# Substitutions in a nanobody against RNA polymerase subunit sigma

The target was RNA polymerase subunit sigma: MLGTMEPPPSRTEPPATSPAEWSDLMARSQDGDAAAYRRLLLGITPYLRTIALRAHRNPGDAEDAVQDILLTLHAIRDTYDRTRPFKPWLAGIARYRIADRLRAMGIAASREVALDLEHETFAAPDTNIETTLDHHALRAALQALPANQRQAVTLLKLREMSLKEAAAVSGTSIASLKVATHRGIKALRRLLAQPGGGDD

The starting nanobody, numbered sequentially along its chain, was: EVQLVESGGGVVQPGGSLRLSCAASGFTISDEAMYWYRQAAGIERELIARIWSNGSTSYVDSVKGRFTISRDNSENTMYLQMNSLRAEDTGLYYCAKLNISGRPPFSIIWGQGTLVTVSS

All structures and binding outcomes here were computed, and none came from measurement.

1. The first variant changed L to P at position 98, in the binder's CDR3. Predicted affinity fell. L98 had rested against I76 and T79 on a target helix, whereas the proline variant could not be placed with confidence. Proline has less nonpolar reach and restricts the backbone, either of which may have disturbed the base of the loop.

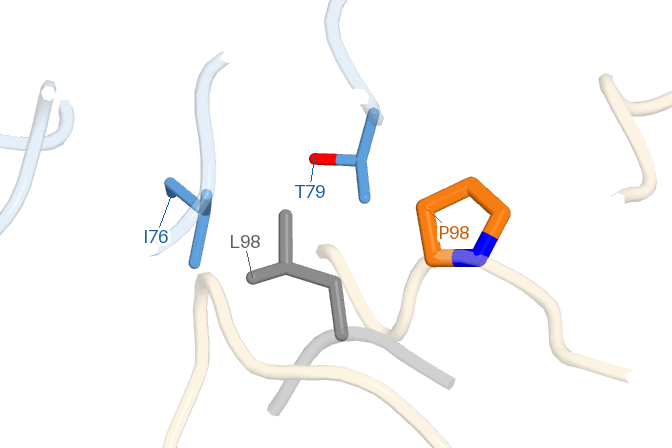
L to P at position 98 is shown near target I76 and T79, with the old side chain gray, the new one orange and target residues blue. The close-ups each come from a single predicted structure, whose polar contacts are dashed; only those that persist from model to model count as bonds in the text.

2. Further along CDR3, R to P at position 103 was inferior to the starting design by the score. Binder R103 had touched the target's own R103, bringing like charges together. Proline removed that apparent repulsion, yet no reliable pose emerged. The lost contact or the stiffer backbone probably outweighed any electrostatic relief.

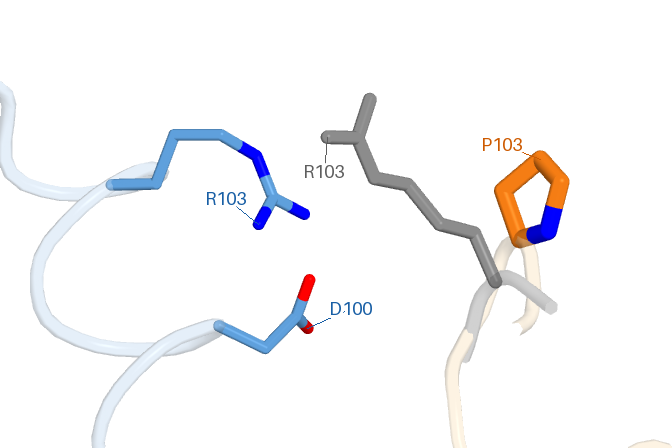
R to P at binder position 103 is laid onto the parent's pose beside target D100 and R103.

3. With F to M at position 106 in CDR3, predicted affinity rose, and this variant became the parent. F106 had lain against target I76, G92, I93 and Y96. Methionine kept these contacts except for G92, and the binder shifted. A flexible hydrophobic chain may have suited the shifted position, although the contacts alone did not explain the gain.

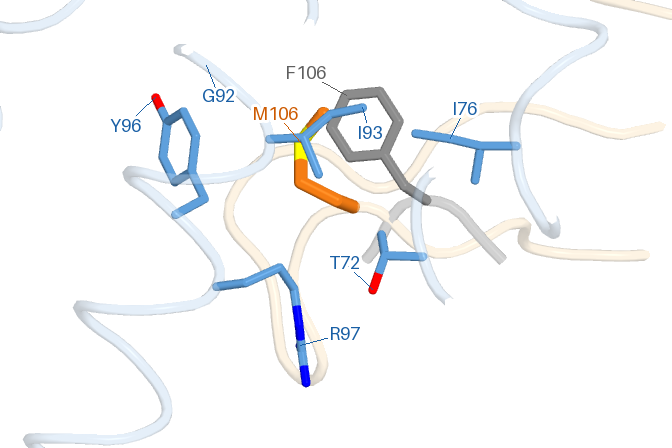
F to M at position 106 is shown among target T72, I76, G92, I93, Y96 and R97.

4. The CDR3 substitution I to R at position 100 made predicted affinity fall sharply. In the parent, I100 had leaned on target Y96. Arginine instead formed a salt bridge with target D64 and touched Q67, with the binder in a different pose. The new charge pair apparently did not compensate for leaving the earlier arrangement.

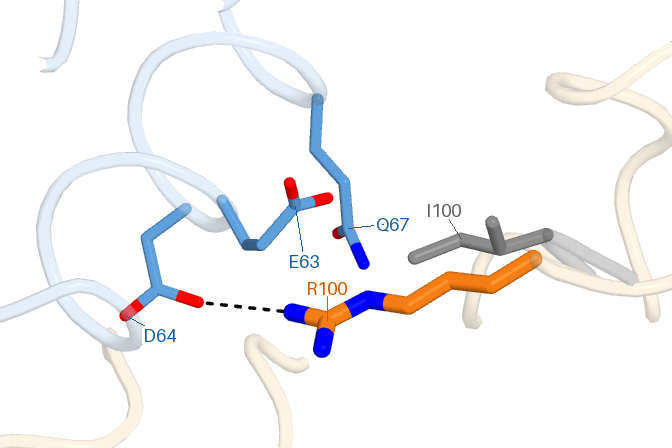
I to R at position 100 is shown near target E63, D64 and Q67, with the parent laid onto the new pose.

5. A variant carrying L to I at position 98 was far inferior by the score. The parent's leucine had contacted target I76, but isoleucine gave no dependable placement. Both are hydrophobic, though isoleucine branches closer to the backbone. Together with the proline result, this suggested that leucine's particular shape mattered.

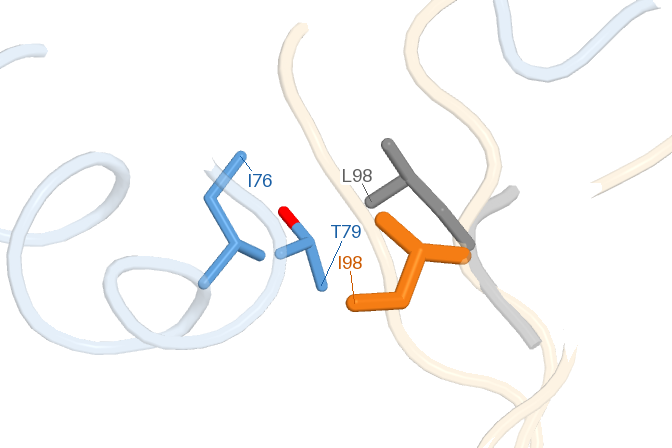
L to I at position 98 is overlaid on the parent's pose beside target I76 and T79.

6. In CDR2, R to S at position 50 brought a large fall in predicted affinity. R50 had donated a hydrogen bond to the backbone of target D78, and without it the binder's position became uncertain. Serine can also form hydrogen bonds, but was probably too short to span the same distance.

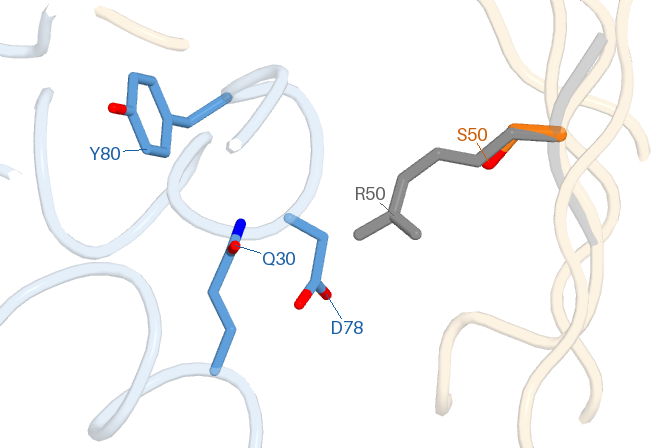
R to S at position 50 is laid onto the parent's pose with target Q30, D78 and Y80.

7. The next variant changed P to N at position 104 in CDR3. Its predicted affinity fell steeply. P104 had only grazed target R97, yet the asparagine variant had no convincing pose. So light a contact could hardly explain the loss, and proline may instead have held the loop in shape for its neighbors.

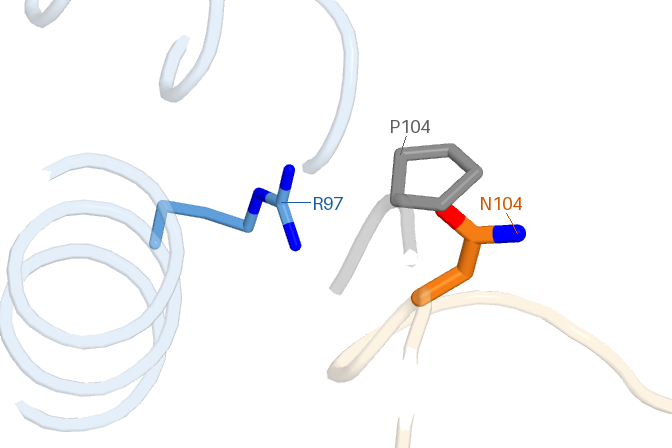
P to N at position 104 is shown beside target R97.

8. D to S at position 31 in CDR1 was combined with P to Q at position 104 in CDR3. The pair was far inferior by the score. D31 had made no lasting target contact, P104 had brushed target R97, and the variant could not be reliably positioned. Loss of proline's rigidity would fit the preceding result, but the effects of these substitutions were not separated.

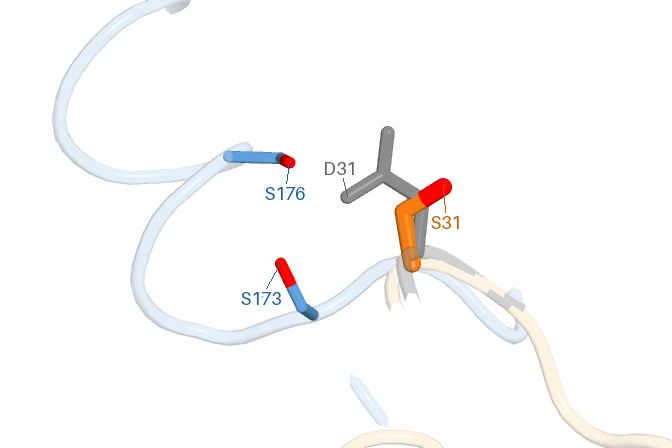
D to S at position 31 is overlaid on the parent's pose near target S173 and S176.

9. After E to Y at position 32 in CDR1, predicted affinity fell markedly. E32 had no consistent partner on the target, and the tyrosine variant yielded no trustworthy complex. The substitution exchanged a negative charge for a bulky aromatic ring, but the contacts did not reveal why this was costly.

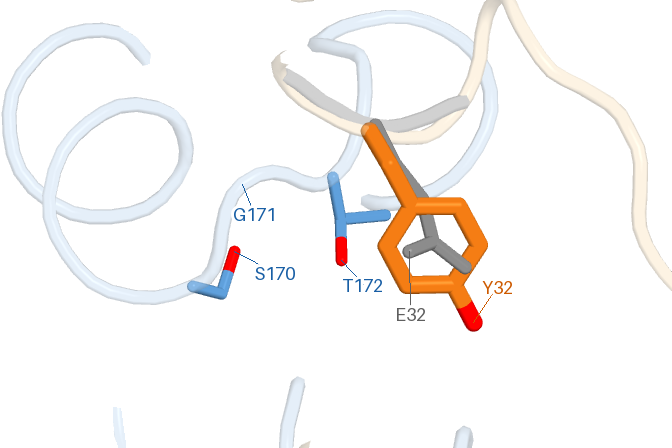
E to Y at position 32 is laid onto the parent's pose near target S170, G171 and T172.

10. Also in CDR1, Y to M at position 35 proved far inferior by the score. Y35 had sat against target T79, while methionine left the binding arrangement unresolved. A flat, rigid ring may have supported this contact in a way that a flexible chain could not.

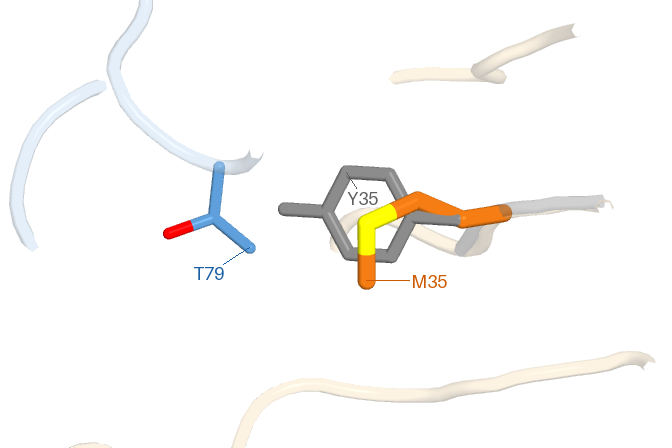
Y to M at position 35 is overlaid on the parent's pose beside target T79.

11. S to D at position 53 in CDR2 was paired with I to R at position 100 in CDR3. Predicted affinity rose, and both substitutions entered the parent. S53 had lacked a stable contact, whereas D53 formed a salt bridge with target R84. R100 only skimmed target Y96, against which isoleucine had rested. The binder shifted, bringing its framework Y37 against target D78. Because R100 alone had fared much worse on the same parent, D53 made the difference in this background, perhaps by anchoring CDR2. Whether R100 added anything was unknown, since D53 was not tried alone.

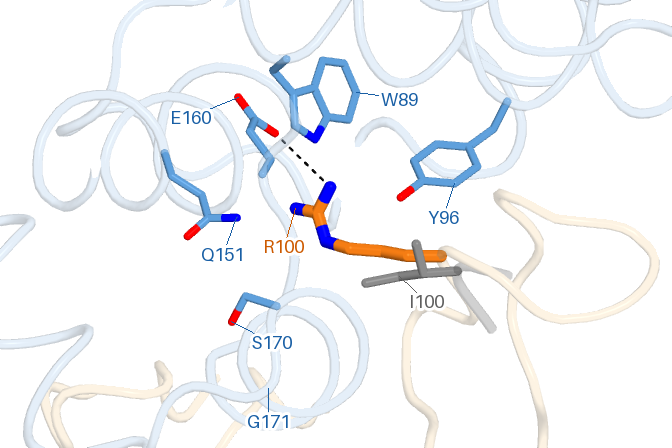
I to R at position 100 is shown with target W89, Y96, Q151, E160, S170 and G171.

12. Changing R to Y at position 103 in CDR3 gave a variant far inferior to the new parent by the score. Binder R103 had still lain against target R103, and tyrosine produced no credible pose. As with proline, removing the like charge did not help. Arginine's long, flexible chain may have mattered more than the repulsion.

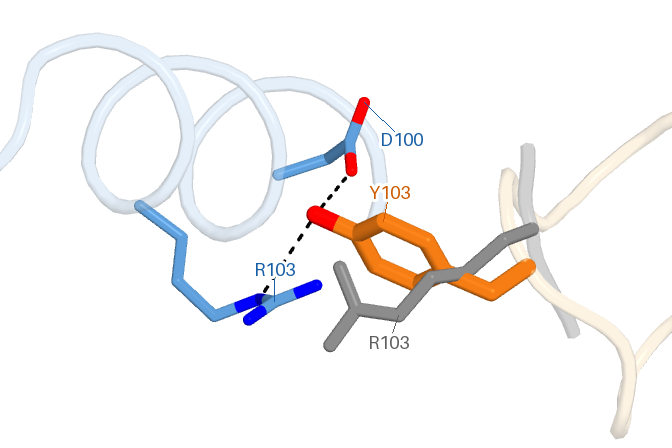
R to Y at binder position 103 is shown beside target D100 and R103.

13. W to R at position 52 in CDR2 came together with R to H at position 100 in CDR3. Predicted affinity fell a long way. W52 had covered target T79, Y80 and D81, while R100 had made only glancing contact with target Y96. The variant's placement was uncertain. Losing the broad tryptophan ring was a plausible cause, but histidine's share could not be determined.

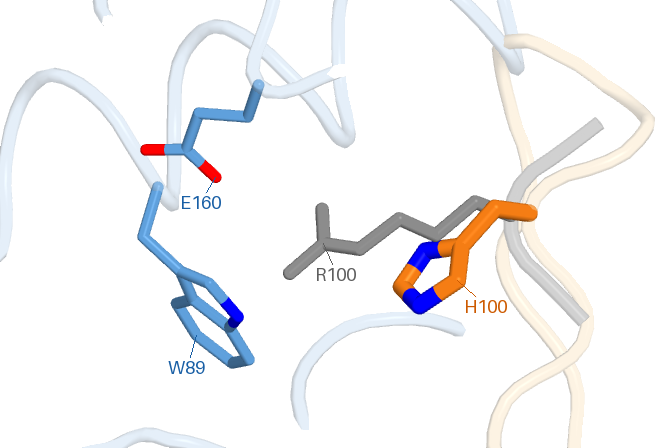
R to H at position 100 is laid onto the parent's pose near target W89 and E160.

14. M to F at position 106 restored the original CDR3 residue. This variant was superior by the score and became the parent. Phenylalanine kept methionine's contacts with target I76, I93 and Y96 and recovered G92, while binder P105 gained contact with target R97. Since methionine had been preferred in variant 3, the better choice here appeared to depend on the pose adopted with D53 and R100.

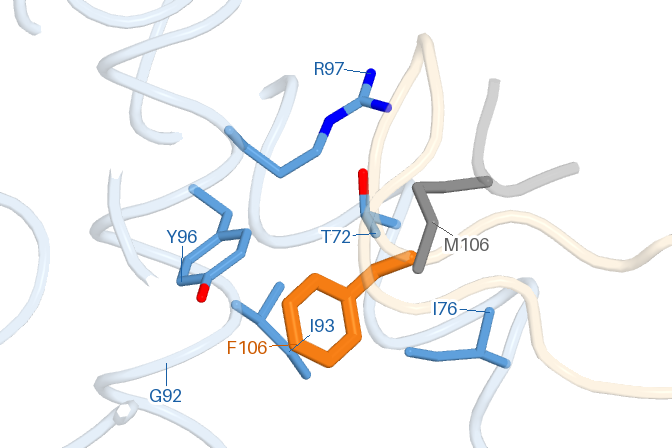
M to F at position 106 is shown among target T72, I76, G92, I93, Y96 and R97.

15. Within CDR3, S to R at position 101 accompanied P to D at position 105. A large fall in predicted affinity followed. Neither residue at 101 held a steady target contact. P105 had fitted against target Y96, R97 and D100, with a backbone hydrogen bond to R97, but D105 retained only Y96. The binder shifted, and its R103 lost contact with target R103. Aspartate may have loosened the loop or been repelled by target D100, although an effect of R101 could not be excluded.

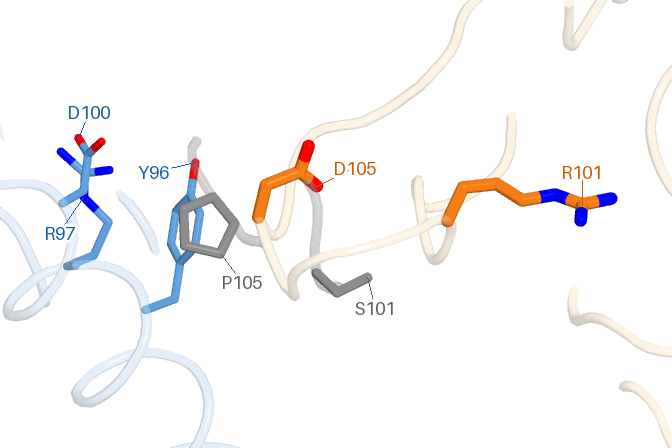
P to D at position 105 and S to R at position 101 are shown with target Y96, R97 and D100.

The best design was variant 14: EVQLVESGGGVVQPGGSLRLSCAASGFTISDEAMYWYRQAAGIERELIARIWDNGSTSYVDSVKGRFTISRDNSENTMYLQMNSLRAEDTGLYYCAKLNRSGRPPFSIIWGQGTLVTVSS

It differed from the start only by S to D at position 53 and I to R at position 100. It was far superior to the starting design by the score, and its interface was predicted with moderate confidence.

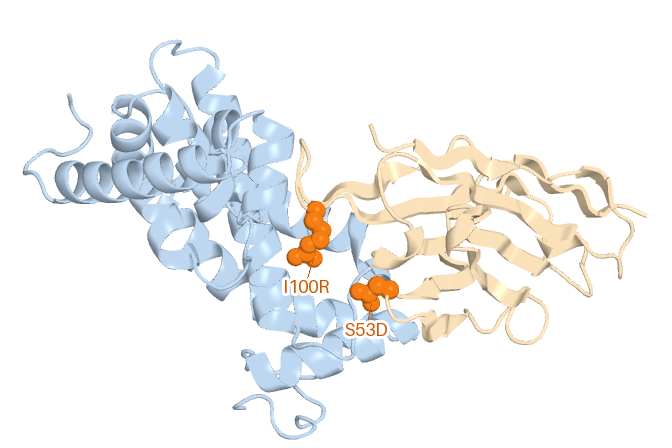
The final complex is shown with the target pale blue, the binder pale orange and the side chains that differ from the start as orange spheres.

The predictions favored a binder that laid a largely hydrophobic CDR3 across the target's helices. Binder L98, F106 and I108 converged on target I76, with F106 extending to G92, I93 and Y96, and binder P105 met target Y96, R97 and D100. Position 106 accepted phenylalanine or methionine, with the ring preferred in the final background. Around target D78 to D81, the favored design used the aromatic rings of Y35 and W52, the nonpolar side chain of L47, and hydrogen bonds from Y37 and R50. An acidic residue at 53 was favored alongside R100, although neither remained among the steady contacts of the final model.

The changes to avoid, according to the predictions, were shortening R50, exchanging L98 for proline or isoleucine, removing the ring of Y35, placing tyrosine at 32, and introducing R100 without D53. Variants that replaced W52 or P105 also fared poorly, though each carried another substitution. Finally, the predictions favored keeping proline at 104 despite its light contact, and arginine at 103 despite the positive charge facing it.